# Editing an antibody against a WXG100 family protein

The target is the WXG100 family type VII secretion target from uncultured Blautia sp.

Target sequence: MGKTSDQIYMNYQAMKQRAARLEELAKELRNAAENQITEHGHDQSSWKGDSGEAFRQKVTRLNYKITKRADELEKTAAALRKTAERQYKLEMKLIQLVSH

Starting antibody VH and VL, each numbered sequentially: VH: QVKLVESGGGVVQPGRSLRLSCEASGFIDKRDYFHWVRQAPGKGLEWVAVILHNSFNKYYADSVKGRFTISRDNSKNTVFMQMDSLRAEDTAVYYCHRNRWPKYGYSDYWGQGTLVTVSS VL: DIQMTQSPSTLSASVGDRVTITCRASQSISDYLAWYQQKAGKAPKLLIYKADNLQSGVPSRFSGSGSETDFTLTISSLQPDDVATYYCQQYDDIPLTFGQGTKVEIK

Predicted structure:
């Protein structure tokens, strides 16, 4: 005996919830990078010399990499949503075929 | 649509300074990144600098570090590049291009370029 | 810094030919690679982003493939309008870096 329609629906919802969590983490990463740019940029804009420039370049490179991590999370969430929708449709179709 | 217009190029002697401008118009997100990329005559593309949406967060290629300063006036949607201690090898067309928030690193928005010639 | 090695430097082909340009990164860049087309006297134009995504308005005869270190731009049927220099660019990390370019000519 295969899955019930209730089980298929609950699995679909669980996959969507995982995707939503990934999207929220991506948003948190982007906000953290933006806040760090704003707050540290303001505080560090008066810091002069080679050590200030070196720090500034390191922070800039870090913020660049954080944005890319957020992109990867969004890509994973989108793929998960697509898979969840496809699997839900297939499993519901199979239940219809088996149950008469 | 975003339009990017570079200006400030010209002919100068080695050791002199120039200031390039890149004025962005149309739809602008304050969080966009802006890059300068240059191309020496008959040569390939060379990335020069990037500025995030504030004057703190910037990064330079080693070839220009300490001589070039990228800056941004968000109230005018304009990016600048102050080029000091110019050398003959800085001769190039300088392009400004935009990275649209939140996707960074590549761009479908380039200016037309401004020519900088450094010669005796 | 991530070095990008592009080949060939120059490529001559006939109209209708399939054209392939390769780009190799000195370290893994995942799929953070773009391809640009540049015609003489013009700014570069984006063709492909994220290794294999065709930019809006670019003819479907252009395609990209690859990941990690080895990437390919393909023109399935070369047209006269495709005479240009082509550049790959990694955007995995700053400093951003370009390949040396491939000049495509019609025989």
């Amino acid at each position: 005996m295969g899955k019930t329609s209730d089980q298929i629906y609950m699995n679909y919802q669980a996959m969507k919830q995982r995707a939503a969590r990934l999207e929220e983490l991506a948003k948190e990463l982007r906000n953290a990078a933006e806040n760090q740019i704003t707050e540290h940029g303001h505080d560090q804009s008066s810091w002069k010399g080679d050590s200030g420039e070196a720090f500034r370049q390191k922070v800039t490179r870090l913020n660049y990499k954080i944005t890319k991590r957020a992109d990867e999370l969004e890509k994973t969430a989108a793929a998960l949503r697509k898979t969840a929708e496809r699997q839900y449709k297939l499993e519901m179709k199979l239940i219809q075929l088996v149950s008469h | 649509q975003v339009k990017l217009v570079e200006s400030g190029g010209g002919v100068v002697q080695p050791g002199r300074s120039l200031r390039l401008s890149c004025e962005a118009s149309g739809f602008i997100d304050k969080r966009d990144y802006f890059h300068w990329v240059r191309q020496a005559p008959g040569k390939g593309l060379e990335w020069v600098a990037v500025i995030l949406h504030n004057s703190f967060n910037k990064y330079y290629a080693d070839s220009v570090k300490g001589r070039f300063t990228i800056s941004r006036d968000n109230s005018k949607n304009t990016v600048f590049m102050q080029m000091d201690s110019l050398r003959a090898e800085d001769t190039a067309v300088y392009y400004c291009h935009r990275n649209r928030w939140p996707k960074y690193g590549y761009s479908d928005y380039w200016g037309q370029g401004t020519l900088v010639t450094v010669s005796s | 810094d991530i070095q990008m090695t592009q080949s060939p430097s120059t490529l001559s082909a006939s109209v209708g030919d399939r054209v392939t340009i390769t780009c190799r990164a000195s370290q893994s860049i995942s799929d953070y690679l773009a391809w640009y087309q540049q015609k003489a006297g013009k700014a570069p134009k984006l063709l492909i982003y994220k290794a294999d995504n065709l930019q809006s308005g670019v003819p479907s005869r252009f395609s990209g493939s690859g990941s990690e270190t080895d990437f390919t731009l393909t023109i399935s049927s070369l047209q006269p309008d495709d005479v240009a220099t082509y550049y790959c660019q990694q955007y995995d990390d700053i400093p951003l870096t370009f390949g040396q370019g491939t000049k495509v000519e019609i025989k």

All structures and binding outcomes here are computed predictions, and none has been measured.

## Design 1: VH L52F and VH W101E

Q: What happens to predicted affinity when VH L52F and VH W101E enter the starting antibody?

A: It rises. In CDR-H2, VH L52 rests against target T60 and N63, and the larger phenylalanine keeps both while reaching target Y64. In CDR-H3, VH W101 lies against target R30, whereas the glutamate only grazes target D71. Added aromatic packing is a plausible cause, but the edits arrive together, so neither earns the credit alone. Both carry forward into the reference, the best design so far.

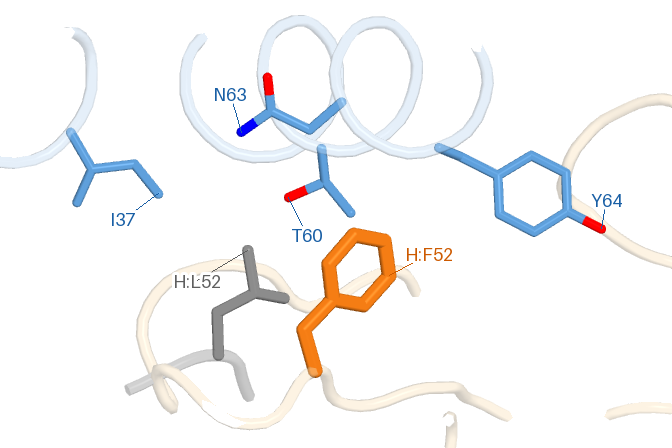
VH L52F beside target I37, T60, N63 and Y64, with the old side chain gray, the new one orange and target residues blue. Here and below, any dashes link polar atoms that lie close in one sampled model; the discussion ignores those that don't recur across predictions.

## Design 2: VH E101W and VL I94L

Q: Do VH E101W and VL I94L weaken or strengthen modelled binding?

A: Neither; it stays about level. The restored tryptophan trades a glancing contact with target D71 for one with target R30. In CDR-L3, VL L94 keeps isoleucine's packing against target T60 and Y64 but loses its packing and backbone hydrogen bond with target R61. Since tryptophan returns at no evident cost, VH F52 looks the likelier source of the earlier gain, though the VL edit clouds the comparison. The reference stays.

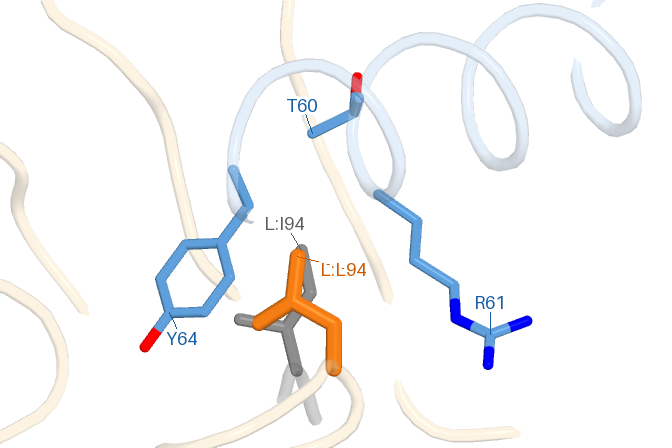
VL I94L with target T60, R61 and Y64.

## Design 3: VH K58R and VL I94L

Q: Quick check on VH K58R with VL I94L: predicted gain, loss, or wash?

A: A wash. In CDR-H2, arginine keeps lysine's packing against target R56 and its backbone hydrogen bond to target T60. It adds a salt bridge to target E53 but also brings positive charge near target R56, so attraction and repulsion may cancel. VL L94 now rests only against target Y64. Neither edit is kept.

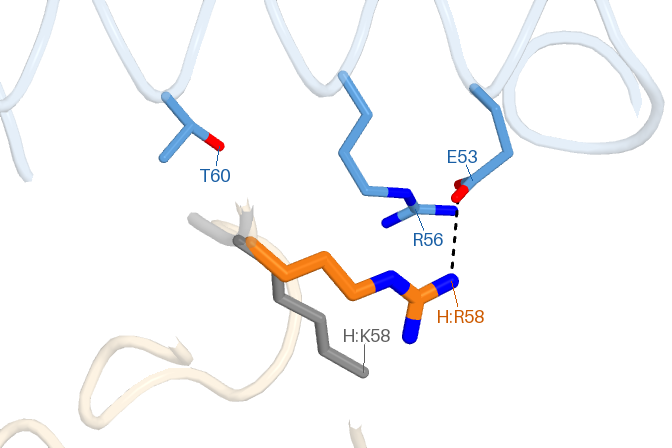
VH K58R with target E53, R56 and T60.

## Design 4: VL Y32F

Q: What does VL Y32F do to computed affinity?

A: It holds steady. In CDR-L1, the tyrosine lies against target K68 and hydrogen-bonds to target E72. Phenylalanine lacks the hydroxyl for that bond, yet its ring contacts both residues. This suggests that the ring matters more here than the hydroxyl. The reference keeps tyrosine.

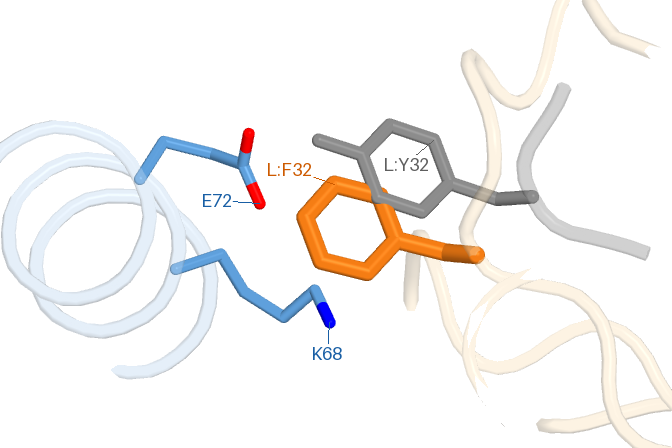
VL Y32F with target K68 and E72.

## Design 5: VH Y33N and VH N57Y

Q: Are VH Y33N and VH N57Y expected to weaken or strengthen binding?

A: Neither. In CDR-H1, shrinking VH Y33 to asparagine removes faint contacts with target Y64 and T67. In CDR-H2, VH N57 hydrogen-bonds to target T60 and N63. Tyrosine instead bonds to the backbone of target A33 and spreads over target I37, V59, T60 and N63. Nearby, VH Y104 gains packing while VH F52 loses target N63. The gains and losses seem to balance, and the reference is unchanged.

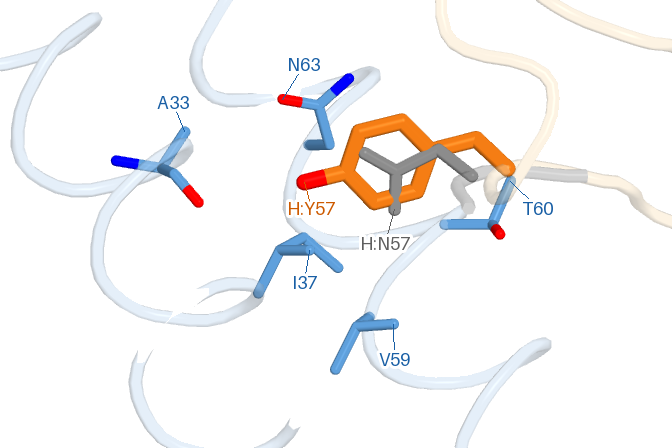
VH N57Y with target A33, I37, V59, T60 and N63.

## Design 6: VL P95E

Q: Is VL P95E a predicted gain, loss, or wash?

A: A loss. This CDR-L3 proline only brushes target R61, while glutamate forms a salt bridge with it. However, the antibody shifts on the target, and despite new polar contacts elsewhere, VH F52 leaves target N63 and Y64. Proline restricts the backbone, so it may hold a loop shape worth more than the added charge pair. The edit is dropped.

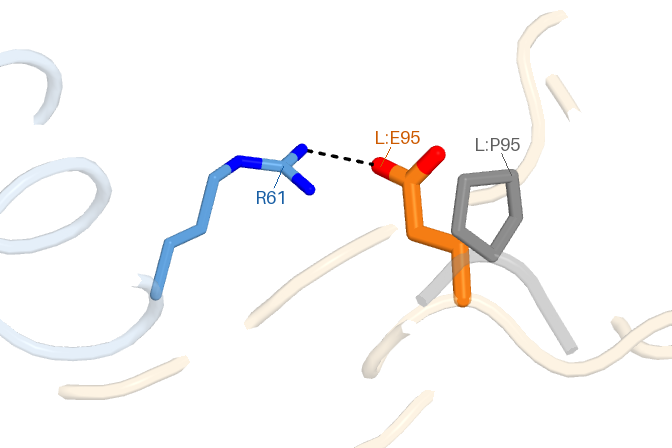
VL P95E with target R61, the old binder laid onto the new pose.

## Design 7: VH F56Y and VL L96K

Q: What happens to modelled affinity with VH F56Y and VL L96K?

A: It falls. In CDR-H2, VH F56 sits against target I37 and R56, with a backbone hydrogen bond to the latter, while the tyrosine makes no consistent contact. In CDR-L3, VL K96 skims target Y64 just as leucine does. Placing a charge with no evident partner beside that ring could be costly, but this pair cannot tell us which edit is responsible. Neither carries forward.

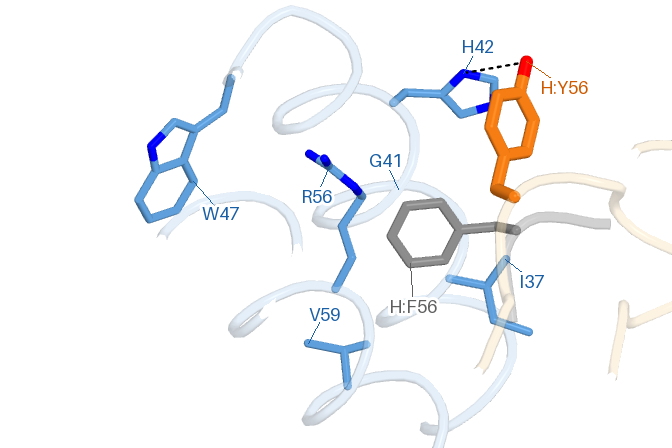
VH F56Y with target I37, G41, H42, W47, R56 and V59.

## Design 8: VL I94S

Q: Does VL I94S weaken or strengthen predicted binding?

A: It weakens it greatly. VL I94 nestles against target T60, R61 and Y64. With serine, the antibody cannot be placed reliably, so there are no new contacts to read. Leucine is tolerated here in two paired edits, which suggests that this patch of helix needs hydrophobic bulk that a small polar residue cannot supply. Isoleucine stays.

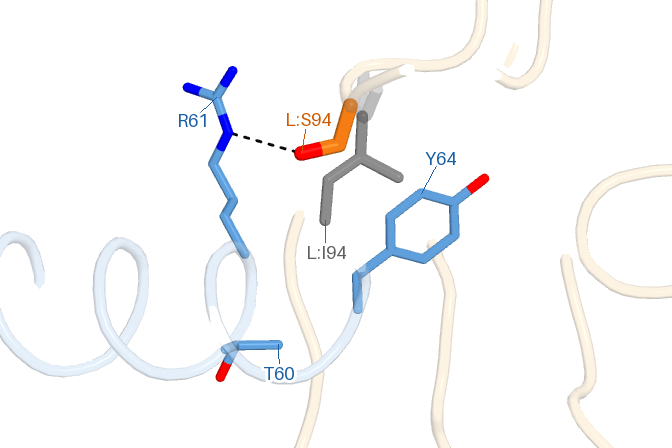
VL I94S with target T60, R61 and Y64.

## Design 9: VL L96F

Q: Quick check on VL L96F: computed gain, loss, or wash?

A: A gain. Leucine scarcely reaches target Y64, whereas phenylalanine packs against it. The larger ring probably fills space beside that tyrosine, enough to outweigh VL D93 losing its packing against target R61. This is a single edit, so it takes the credit and joins the reference.

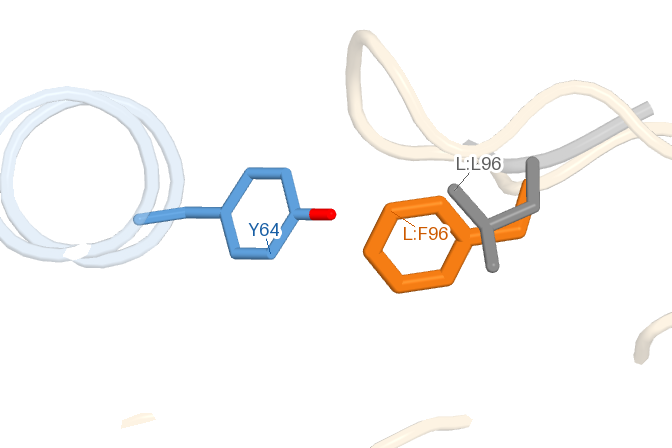
VL L96F with target Y64.

## Design 10: VH Y33R and VH P102L

Q: How does predicted affinity respond to VH Y33R and VH P102L?

A: It rises. VH R33 preserves the tyrosine's packing against target Y64 and adds a hydrogen bond to target T67, as suits a long side chain with a polar tip. In CDR-H3, both proline and leucine at VH 102 merely graze target K75, although removing proline could change the loop's flexibility. We cannot separate the effects here, and both edits enter the reference.

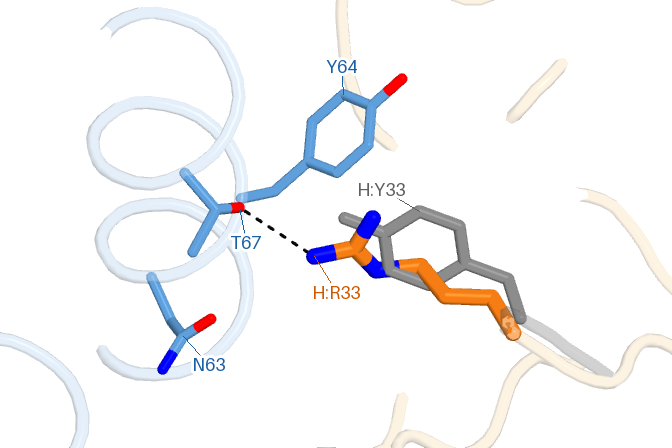
VH Y33R with target N63, Y64 and T67.

## Design 11: VL Y32I and VL D93Y

Q: Do VL Y32I and VL D93Y weaken or strengthen computed binding?

A: They weaken it sharply. VL Y32's contacts with target K68 and E72 disappear, as does the salt bridge from VL D93 in CDR-L3 to target R61. The antibody adopts a different pose, with VL I32 brushing target Y12 and Y88 and VL Y93 against target K16. Losing the ring, the acid or both may unseat VL from its usual site. Both edits are dropped.

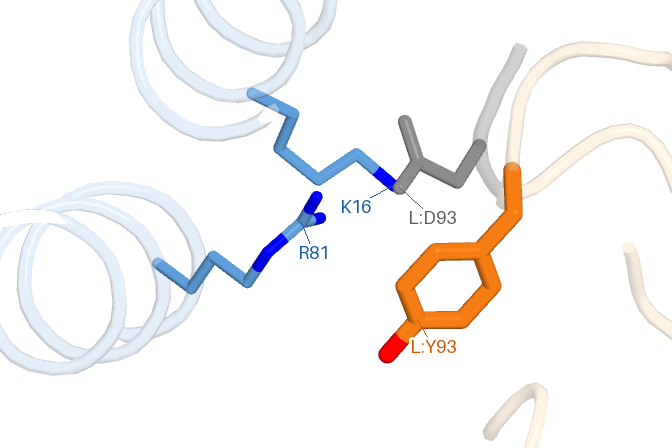
VL D93Y with target K16 and R81, the old binder laid onto the new pose.

## Design 12: VL Y32L and VL F96Y

Q: VL Y32L with VL F96Y: gain, loss, or wash in the prediction?

A: A large loss. In the reference, these rings meet target K68 and Y64 respectively, but the edited antibody finds no dependable placement. Both designs with a nonaromatic residue at VL 32 fare badly, while phenylalanine is tolerated, which hints that a ring is needed. Each carries a second edit, however, and here the new hydroxyl at VL 96 could also be responsible. The reference stands.

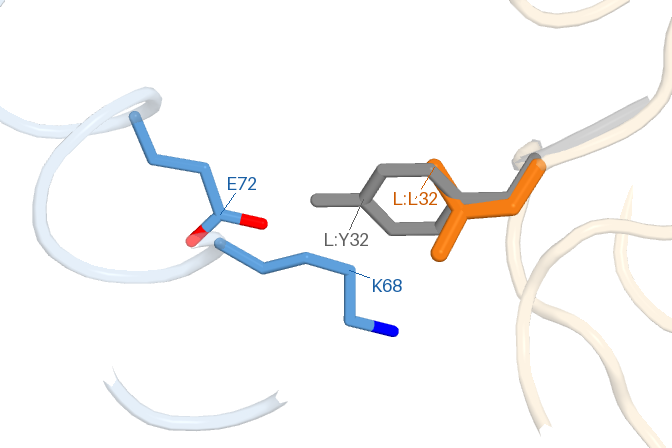
VL Y32L with target K68 and E72, the variant laid onto the earlier design's pose.

## Design 13: VL D92K

Q: What happens to expected affinity when VL D92K is introduced?

A: It falls. This CDR-L3 aspartate makes a salt bridge and a backbone hydrogen bond with target K68. Lysine loses both and only skims target Y64 and K68. VH E101 picks up a bridge to target K68, but VH R31 loses its bridge to target E74 and VH R33 its bond to target T67. Reversing the charge opposite a lysine probably drives this rearrangement. Aspartate stays.

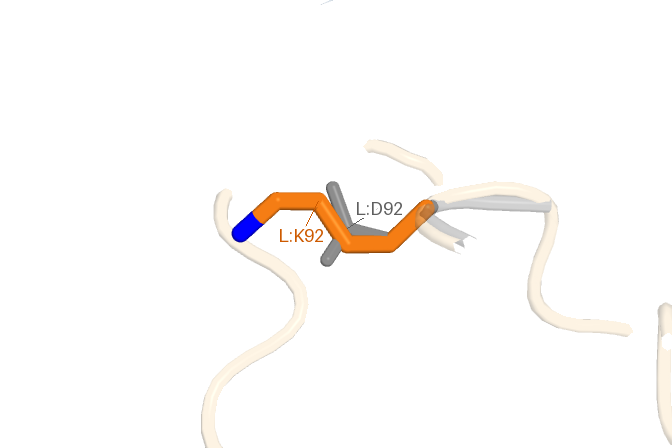
VL D92K, the old binder laid onto the new pose, with no target residue drawn.

## Design 14: VH F56Y

Q: Does VH F56Y alone weaken or strengthen modelled binding?

A: Neither; it is steady. Tyrosine retains phenylalanine's contacts with target I37, G41, R56 and V59 and also reaches target Q44, so there seems to be room for the hydroxyl. That points toward VL L96K as the problem in design 7, although the surrounding sequence has since changed. The reference keeps phenylalanine.

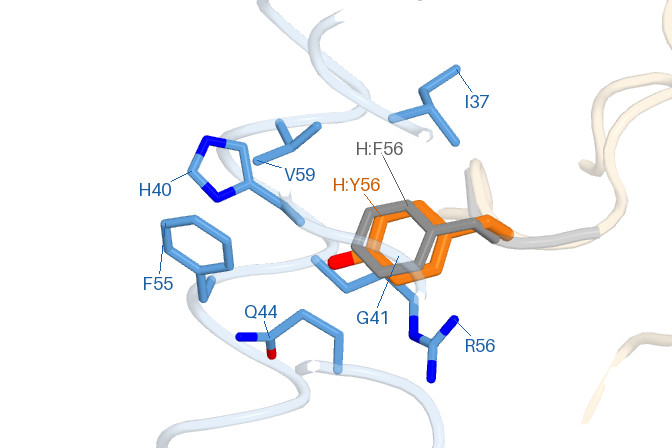
VH F56Y with target I37, H40, G41, Q44, F55, R56 and V59.

## Design 15: VH R33Y and VL F96L

Q: Quick check on VH R33Y with VL F96L: predicted gain, loss, or wash?

A: A wash, so the reference stays. The restored VH Y33 now matches arginine, lying against target Y64 and hydrogen-bonding to target T67. VL L96 loosens the contact with target Y64, while VL D92 gains a salt bridge to target K65 that may compensate. This sequence differs from design 1 only by VH P102L, yet it keeps pace with the improved reference. That indirectly suggests VH L102 helps, though its own contacts do not explain how.

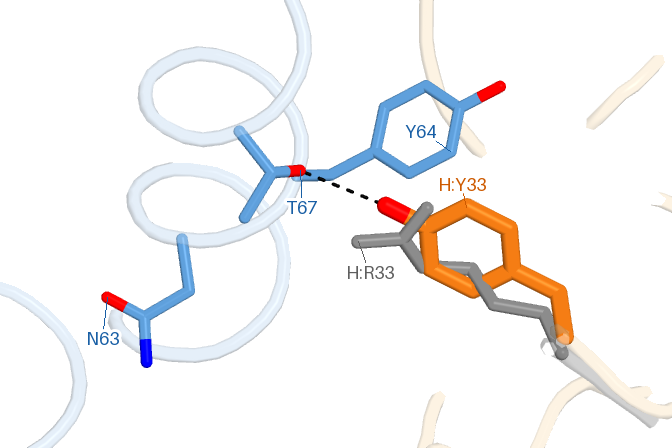
VH R33Y with target N63, Y64 and T67.

## What this target wants from a binder

The best overall is design 10, carrying VH Y33R, L52F, W101E and P102L with VL L96F. It is predicted to bind far better than the starting antibody, with moderate confidence in the modelled interface.

Its sequence: VH: QVKLVESGGGVVQPGRSLRLSCEASGFIDKRDRFHWVRQAPGKGLEWVAVIFHNSFNKYYADSVKGRFTISRDNSKNTVFMQMDSLRAEDTAVYYCHRNRELKYGYSDYWGQGTLVTVSS VL: DIQMTQSPSTLSASVGDRVTITCRASQSISDYLAWYQQKAGKAPKLLIYKADNLQSGVPSRFSGSGSETDFTLTISSLQPDDVATYYCQQYDDIPFTFGQGTKVEIK

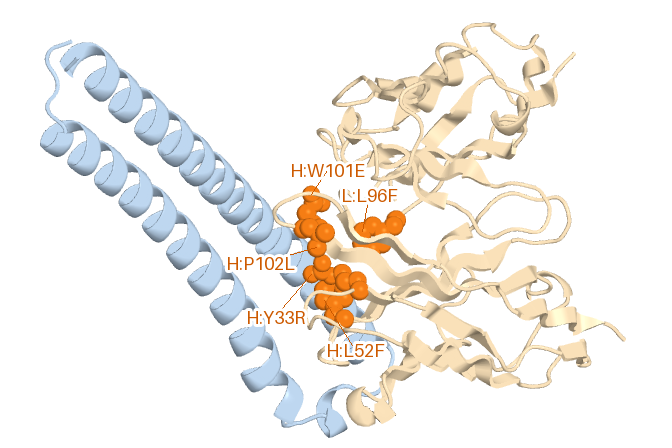
The whole final complex, with the target pale blue, the binder pale orange and side chains that differ from the start as orange spheres.

The predictions favor hydrophobic packing around target T60 and Y64. That means a bulky aliphatic residue at VL 94 and probably phenylalanine at VH 52. Phenylalanine at VL 96 helps in one setting but appears dispensable in another, and either arginine or tyrosine at VH 33 can span target Y64 and T67. Aromatic rings also suit VH 56, against target I37 and R56, and VL 32, against target K68 and E72, with the hydroxyl optional at both.

Around this core, the predictions favor acids at VL 92 and, less certainly, VL 93, facing target K68 and R61. They also favor keeping VL P95 and, by inference, leucine at VH 102.

They argue against serine at VL 94, lysine at VL 92 and glutamate at VL 95. Paired edits also cast doubt on aliphatic residues at VL 32 and on lysine or tyrosine at VL 96. An extra salt bridge does not reliably improve predicted binding, especially when it comes with a loss of packing around target Y64.